# Reshaping a nanobody against a lipocalin-like protein

The starting design is a 113-residue nanobody that lays its CDR1 loop along a strand of its target, a lipocalin-like domain-containing protein from an Alphaproteobacteria bacterium. All structures and binding effects here are computed predictions, not measurements.

Target: MGIKLEELDGRYEIRSETSDGGPYRINGDGVTEVKDGRTYRKDQNGFIWESRFSISGKDKIMLESTLDPSLADEDFFIKDNKNNLTREKVTYKGELIVREERGRLVLRGEIKHGIVTTRITMTRINA

Starting nanobody: QVQLQESGGGLVQPGGSLRLSCAASGTIVVSLYMGWYRQAPGKERELVASIRPKGNTEYAESVEGRFTISRDNVKNTLYLQMNSLKPEDTAMYYCRDDRTNSWGQGTQVTVSS

Folding the sequences together gives this model.
């Protein structure tokens, strides 16, 4: 019995780490809300992060994350999937594995951002 | 969170040259507004050179004509070419991302006979 998209809804604590070929380093943590398989966040620099989840297998989901720099300061750029600088929005993809750990839903996997790999753990809270 | 790592410092004779590098890593968000700062013992940290996203540069009067700042956006690396070095250039040199106020650990430049 596979997970259904609506079962992903809820608030999540996120931990992430990044690497560009070396050791992974803590990138940050935070809280986000997944509603109707989507997340939205505007960060402190004006970047808009939007994500969409889709079911890709029994315990697997595909995460598509779009980073939109259009509202960020003009001095900021982002790297696309070919490691080129751009001011255009970019979509990154990753696959997360869904498990139940200690009574909580946990999503774990990696997203490729060009040469940067982001390892993500999302743990549902307020259950 | 950007990590900045300086390199290229060392001991050099007056009139010599050094090239400093600052590698930025750990992020897909890039600020192109970066600069080099230096601090000699007992003095305030001062701007040496900065470079804007469009390539415009600014230099401290004391180094203009001798130092050249540049940036390789593919490598995400900032450079400082330091020519005609003087004992007064002796300092710890720091790379800074001006938009995020992130600093490197510094690289020592010592100009001495």
């Amino acid at each position: 019995m596979g997970i259904k998209l609506e079962e992903l809804d809820g608030r999540y604590e996120i931990r992430s780490e990044t690497s560009d070929g070396g050791p992974y380093r803590i990138n940050g943590d935070g809280v986000t809300e997944v509603k109707d398989g989507r997340t939205y966040r505007k960060d402190q620099n004006g970047f808009i992060w939007e994500s969409r989840f889709s079911i890709s297998g029994k315990d697997k989901i595909m995460l598509e994350s779009t980073l939109d720099p259009s509202l960020a300061d003009e001095d900021f750029f982002i790297k696309d999937n070919k490691n080129n600088l751009t001011r255009e929005k970019v979509t990154y993809k990753g696959e997360l594995i869904v498990r139940e750990e200690r009574g909580r839903l946990v999503l774990r996997g990696e997203i490729k951002h060009g040469i940067v790999t982001t390892r993500i753990t999302m743990t549902r809270i307020n259950a | 969170q950007v990590q900045l790592q300086e390199s290229g410092g060392g001991l050099v004779q007056p009139g010599g040259s050094l090239r400093l590098s600052c590698a930025a890593s750990g992020t897909i968000v890039v600020s192109l507004y970066m600069g080099w700062y230096r601090q000699a013992p007992g003095k305030e940290r001062e701007l040496v050179a900065s470079i804007r996203p469009k390539g415009n540069t600014e230099y401290a009067e004391s180094v203009e004509g001798r130092f050249t700042i540049s940036r390789d956006n593919v490598k995400n690396t900032l450079y400082l070419q330091m020519n005609s070095l003087k004992p007064e250039d002796t300092a710890m040199y720091y790379c800074r991302d001006d938009r995020t106020n992130s600093w490197g650990q510094g690289t020592q430049v010592t100009v001495s006979s």

Numbering runs sequentially along each chain, without an antibody scheme. The binder's Ile28, Val30 and Leu32 form backbone hydrogen bonds with target Lys79, Phe77 and Asp75, respectively. CDR2, CDR3 and the framework add contacts around them.

## 1. Leucine 32 to proline, arginine 99 to tyrosine

Leu32 bonds to target Asp75, while Arg99 forms salt bridges with target Asp73 and Asp75. How does replacing both compare with the start? It is predicted to bind better, and both changes stay. Pro32 rests against target Asp75 and Phe76, and Tyr99 against target Asn45 and Phe76. Packing and a stiffer loop may outweigh the lost polar bonds.

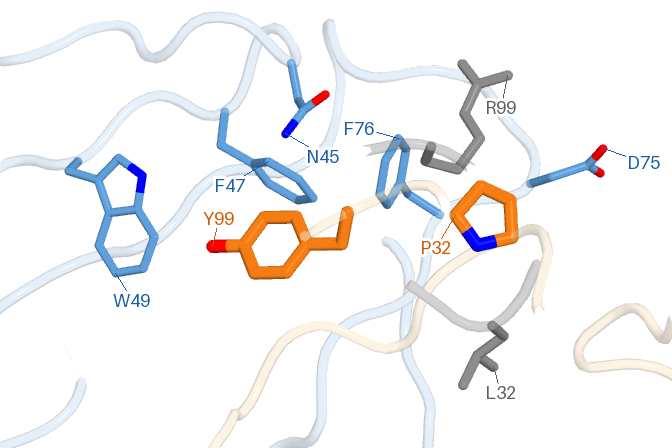
Leucine 32 to proline and arginine 99 to tyrosine near target Asn45, Asp75 and Phe76, with old side chains gray (overlaid on the new pose), new ones orange and target residues blue. Each close-up shows one of several predicted models, with close polar atoms joined by dashes; the text follows the consensus of the predictions, so the two can differ.

## 2. Threonine 27 to serine, serine 31 to aspartate

Thr27 has a backbone hydrogen bond to target Lys79, and Ser31 grazes target Phe76. Does this variant earn a place? No, predicted binding drops. The bond disappears, and Asp31 gains nothing, perhaps bringing unwelcome charge near the target's acidic loop.

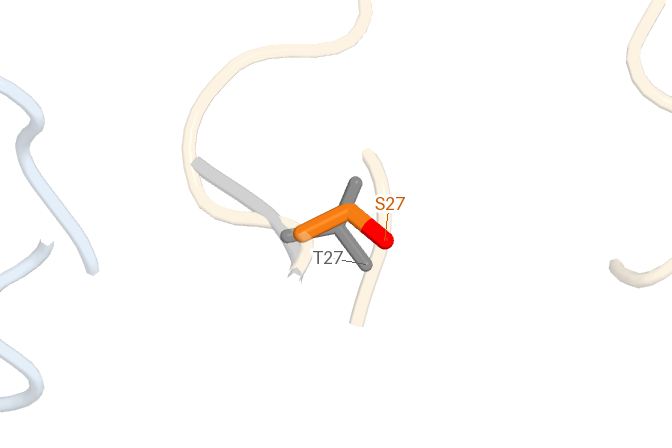
Threonine 27 to serine, with no target residue close enough to draw.

## 3. Glycine 26 to tyrosine, proline 32 to tyrosine

Gly26 has a backbone hydrogen bond to target Thr18, and Pro32 touches target Asp75 and Phe76. Do tyrosines here affect binding? They seem to: modelled binding weakens. The bond to target Thr18 and the contact with target Asp75 go, and binder Ile28 leaves target Trp49, suggesting that the added bulk shifts the loop.

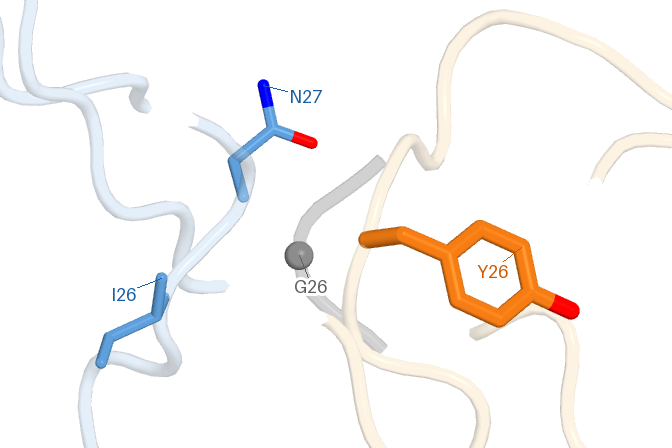
Glycine 26 to tyrosine near target Ile26 and Asn27, with the old binder overlaid on the new pose.

## 4. Proline 53 to valine

Pro53, in CDR2, leans on target Phe77. What is the verdict on valine? Favourable: predicted binding rises, and Val53 is kept. It touches the same ring, so the contacts alone do not explain the gain.

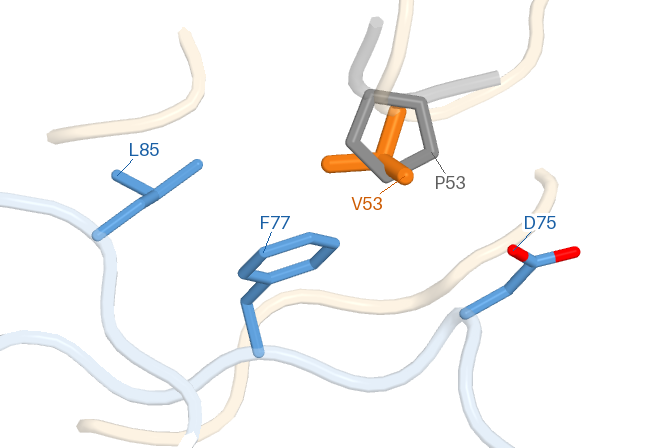
Proline 53 to valine beside target Asp75, Phe77 and Leu85.

## 5. Valine 29 to serine, valine 30 to phenylalanine

Val29 meets target Phe47 and Phe76, and Val30 meets target Phe77, Lys79 and Leu85. How does this variant compare with the best design so far? It is expected to bind far worse. No reliable pose emerges. Serine may give up hydrophobic packing, phenylalanine may crowd the paired backbones, or both.

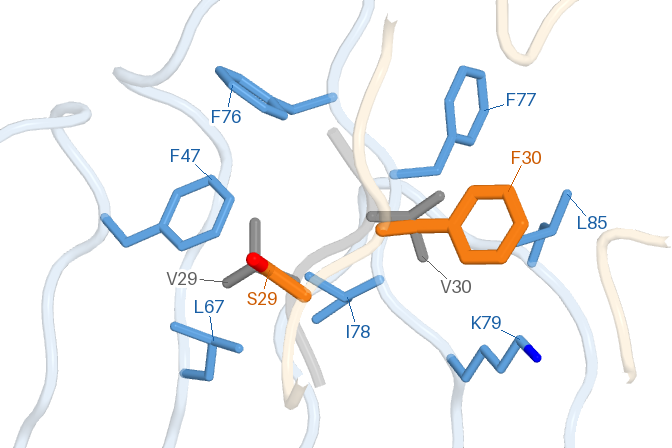
Valine 29 to serine and valine 30 to phenylalanine, with target Phe47, Phe76, Phe77 and Leu85.

## 6. Proline 32 to isoleucine, valine 53 to glutamine

Pro32 sits against target Asp75 and Phe76, and Val53 against target Phe77. Is replacing them worthwhile? No, predicted binding falls sharply, leaving the pose uncertain. Losing proline's rigidity or putting a polar amide beside an aromatic ring could be responsible.

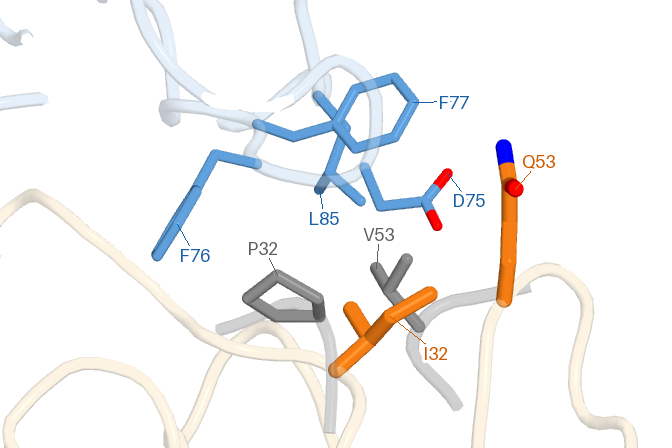
Proline 32 to isoleucine and valine 53 to glutamine, overlaid on the earlier pose near target Asp75, Phe76 and Phe77.

## 7. Methionine 34 to leucine

Met34, in CDR1, has no lasting contact with the target. Does leucine make a difference? Apparently so: computed binding weakens. Leu34 also stays clear, while binder Val30 gains contact with target Ile78. The effect may be indirect, through how the loop is supported.

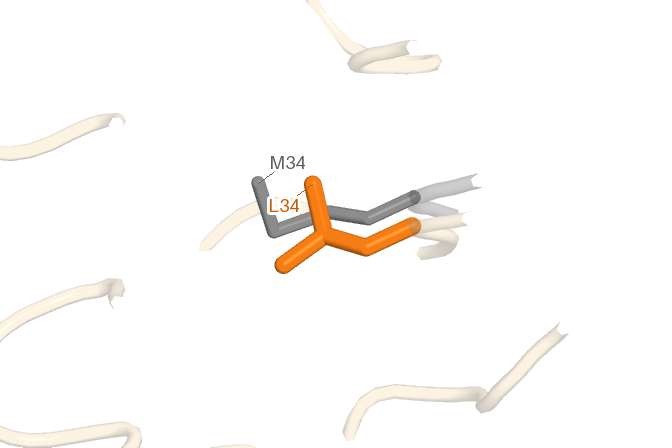
Methionine 34 to leucine, with no target residue within drawing range.

## 8. Isoleucine 28 to serine, valine 29 to lysine

Ile28 nestles among target Trp49, Leu67, Tyr92 and His113, and Val29 touches target Phe47 and Phe76. What verdict do polar replacements get? Strongly unfavourable: predicted binding plunges, with no dependable pose. A small hydroxyl group and a charged amine probably suit this largely aromatic surface poorly.

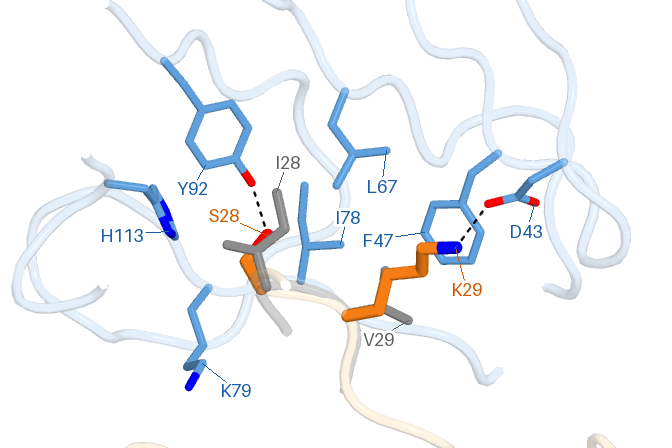
Isoleucine 28 to serine and valine 29 to lysine, with target Phe47, Leu67, Tyr92 and His113.

## 9. Glycine 26 to arginine, proline 32 to alanine

Gly26 now only brushes target Thr18, Asp20 and Val116, while Pro32 contacts target Asp75 and Phe76. How does this pair of changes fare? It is predicted to underperform the best design so far. Arg26 reaches target Asn27, but Ala32 loses target Asp75. Backbone pairing with target Lys79 moves from binder Ile28 to Val29, suggesting that the loop slips out of register.

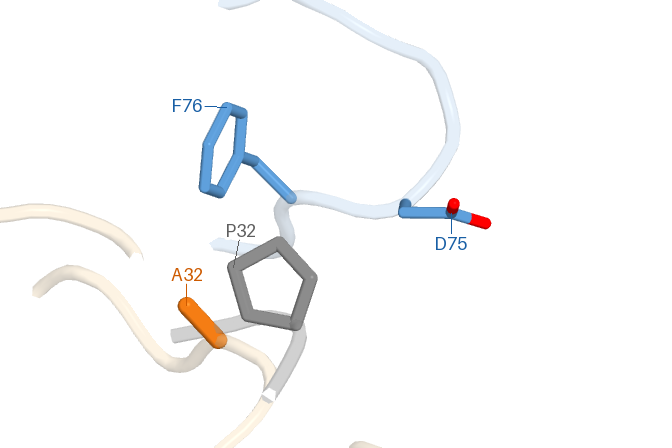
Proline 32 to alanine beside target Asp75 and Phe76.

## 10. Valine 29 to isoleucine, lysine 54 to arginine

Val29 touches target Phe47 and Phe76. Lys54, in CDR2, forms a salt bridge with target Asp75 and lies against target Phe77. Do these changes qualify? Yes, predicted binding goes up, and both are carried forward. Their partners are unchanged, and binder Val53 now also touches target Asp75. The slightly larger side chains may fill the same sites more snugly.

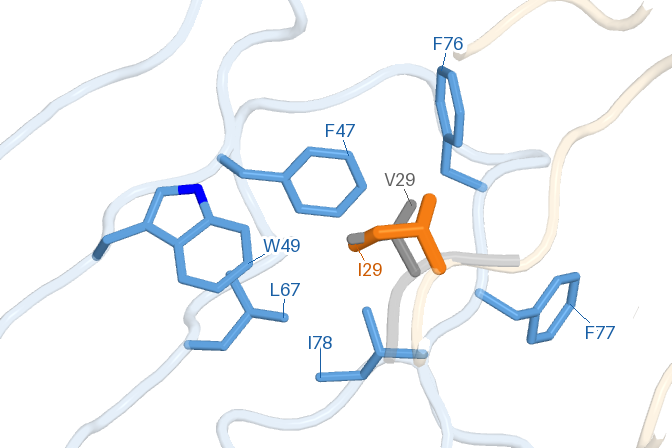
Valine 29 to isoleucine among target Phe47, Trp49 and Phe76.

## 11. Isoleucine 29 to valine, arginine 54 to glutamate

Ile29 rests on target Phe47 and Phe76, and Arg54 pairs with target Asp75. Does changing them matter? It seems to: modelled binding declines. Val29 keeps both rings, but Glu54 has no stable contact. The missing salt bridge plausibly contributes, since glutamate carries the same charge as aspartate.

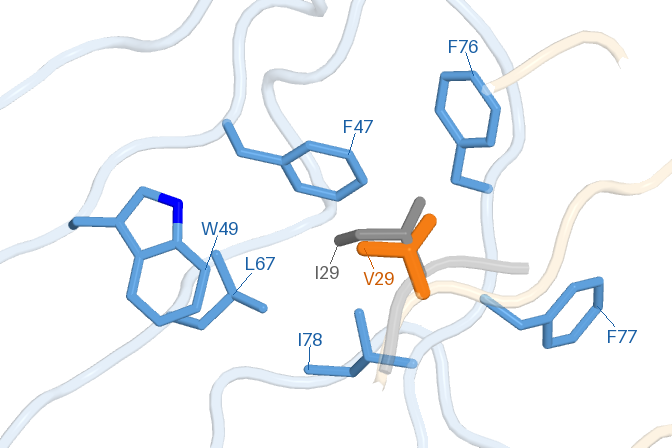
Isoleucine 29 to valine near target Phe47, Trp49 and Phe76.

## 12. Isoleucine 29 to leucine, arginine 54 to serine

Starting again from Ile29 on the target's phenylalanines and Arg54 on target Asp75, what is the verdict here? Very unfavourable: predicted binding drops steeply. Leu29 trades target Phe76 for Trp49, and Ser54 loses touch with the target. Altered side-chain branching may compound the loss of the salt bridge.

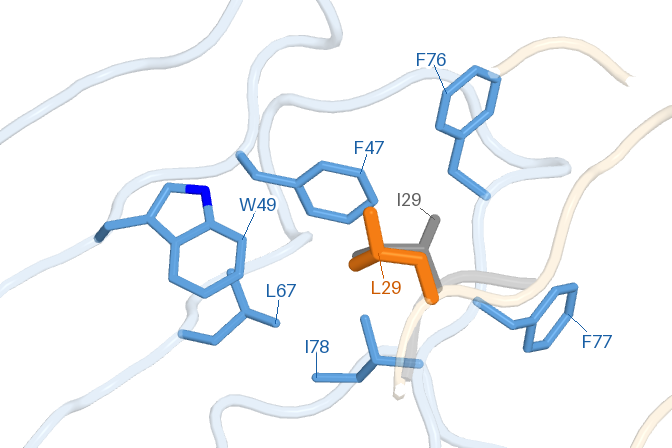
Isoleucine 29 to leucine beside target Phe47, Trp49 and Phe76.

## 13. Valine 53 to leucine, aspartate 98 to asparagine

Val53 contacts target Asp75 and Phe77, while Asp98, in CDR3, skims target Phe76. How does the variant measure up? It is expected to fall far short of the best design so far. Leu53 exchanges target Asp75 for Phe76, Asn98 makes no lasting contact, and binder Val30 and Asn73 lose target Leu85. The longer leucine may displace its neighbours, though removing Asp98 could also matter.

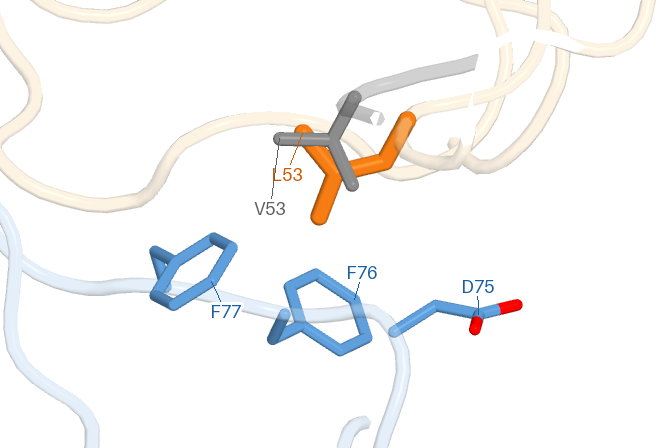
Valine 53 to leucine near target Asp75, Phe76 and Phe77.

## 14. Arginine 54 to tyrosine, aspartate 98 to phenylalanine

Arg54 engages target Asp75 and Phe77, and Asp98 lies at the edge of target Phe76. Do aromatic replacements make the cut? No, expected binding is much weaker. Tyr54 keeps target Phe77 but cannot form the salt bridge, and Phe98 finds no steady partner. Both variants that replace Asp98 fare badly, hinting at a structural role, though neither isolates it.

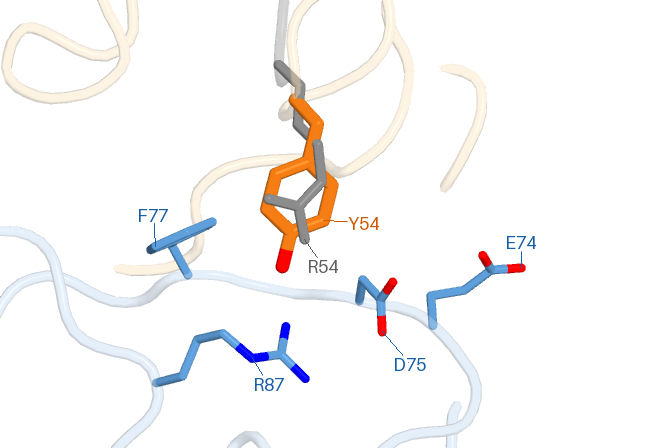
Arginine 54 to tyrosine near target Glu74, Asp75, Phe77 and Arg87.

## 15. Threonine 27 to arginine, serine 31 to proline

Thr27 has its backbone bond to target Lys79, and Ser31 lightly touches target Asp75 and Phe76. Do these changes alter binding? They appear to: predicted binding improves, and both are kept. Arg27 preserves the bond, Pro31 settles against target Phe76, and binder Val2 gains a backbone hydrogen bond to target Asn27. Consecutive prolines may hold CDR1 in its bound shape, although arginine could share the credit.

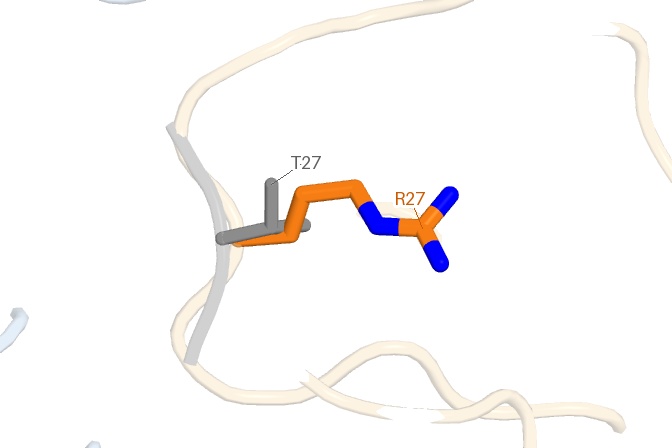
Threonine 27 to arginine, with no target residue near enough to show.

## 16. Isoleucine 29 to glutamate, valine 53 to threonine

Ile29 now touches target Phe47, Trp49 and Phe76, and Val53 touches target Asp75 and Phe77. How should this variant be judged? Very unfavourably: computed binding falls a long way. Glu29 loses target Trp49, Thr53 loses target Asp75, and binder Ile28 pulls away from target Leu67 and Tyr92. Burying a negative charge among aromatic rings is a likely cost.

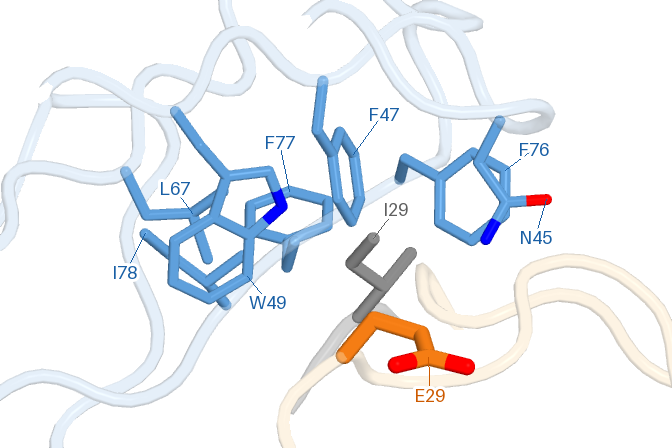
Isoleucine 29 to glutamate among target Asn45, Phe47, Trp49 and Phe76.

## 17. Isoleucine 28 to tyrosine

Ile28 occupies the pocket lined by target Trp49, Leu67, Tyr92 and His113. How does tyrosine compare? The variant is predicted to bind less well. Tyr28 keeps the backbone pairing, touches target Val116 and hydrogen-bonds to target Thr118, but loses target Leu67. A branched aliphatic shape seems to count for more here than the added bond.

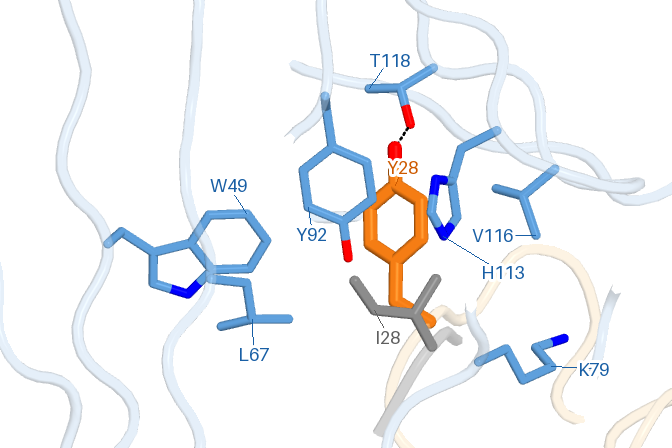
Isoleucine 28 to tyrosine among target Trp49, Leu67, Tyr92, His113 and Thr118.

## 18. Isoleucine 29 to arginine, arginine 54 to lysine

Ile29 lies against target Phe47, Trp49 and Phe76, and Arg54 against target Asp75 and Phe77. Is this variant worth keeping? No, predicted binding goes down. Arg29 forms a salt bridge with target Asp43, but approaches the like charge of target Arg41 and loses target Phe76. Lys54 retains its salt bridge without touching target Phe77. Repulsion and lost packing may outweigh the new charge pair.

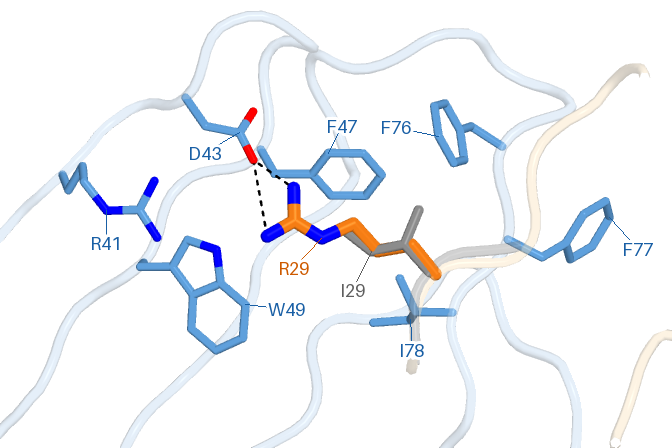
Isoleucine 29 to arginine near target Arg41, Asp43, Phe47 and Trp49.

## What this target wants

The best design overall is variant 15: QVQLQESGGGLVQPGGSLRLSCAASGRIIVPPYMGWYRQAPGKERELVASIRVRGNTEYAESVEGRFTISRDNVKNTLYLQMNSLKPEDTAMYYCRDDYTNSWGQGTQVTVSS

It differs from the start by Arg27, Ile29, Pro31, Pro32, Val53, Arg54 and Tyr99. It is predicted to bind far better, with a confidently modelled interface.

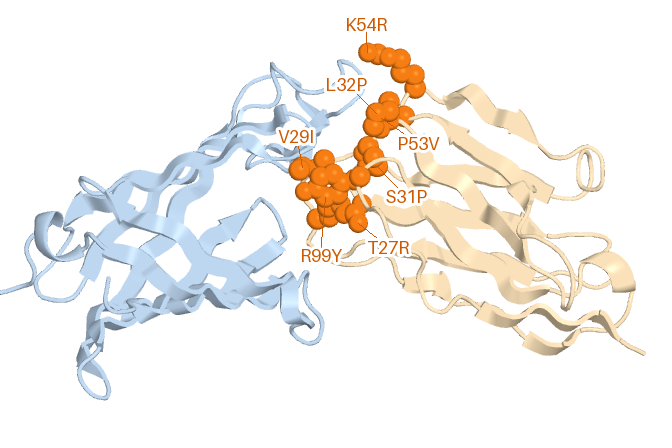
The final complex, with the target pale blue, the binder pale orange and changed side chains as orange spheres.

The predictions favor a CDR1 whose Ile28 and Val30 pair their backbones with target Lys79 and Phe77. Branched hydrophobic side chains carry this stretch: Ile28 in the target's Trp49 and Leu67 pocket, Ile29 against target Phe47 and Phe76, and Val30 against target Leu85. Prolines at binder positions 31 and 32, together with Tyr99, gather around target Phe76.

In CDR2, they favor a compact valine at 53 and a positive residue at 54, where arginine both pairs with target Asp75 and covers target Phe77. Of the retained changes, only Val53 is tested alone.

The predictions argue against polar or charged residues at binder positions 28 and 29, bulk at 26 or 30, losing the salt bridge at 54, and replacing Pro32, Met34 or Asp98. Most of these cautions come from paired changes, so the evidence against each one individually is less certain.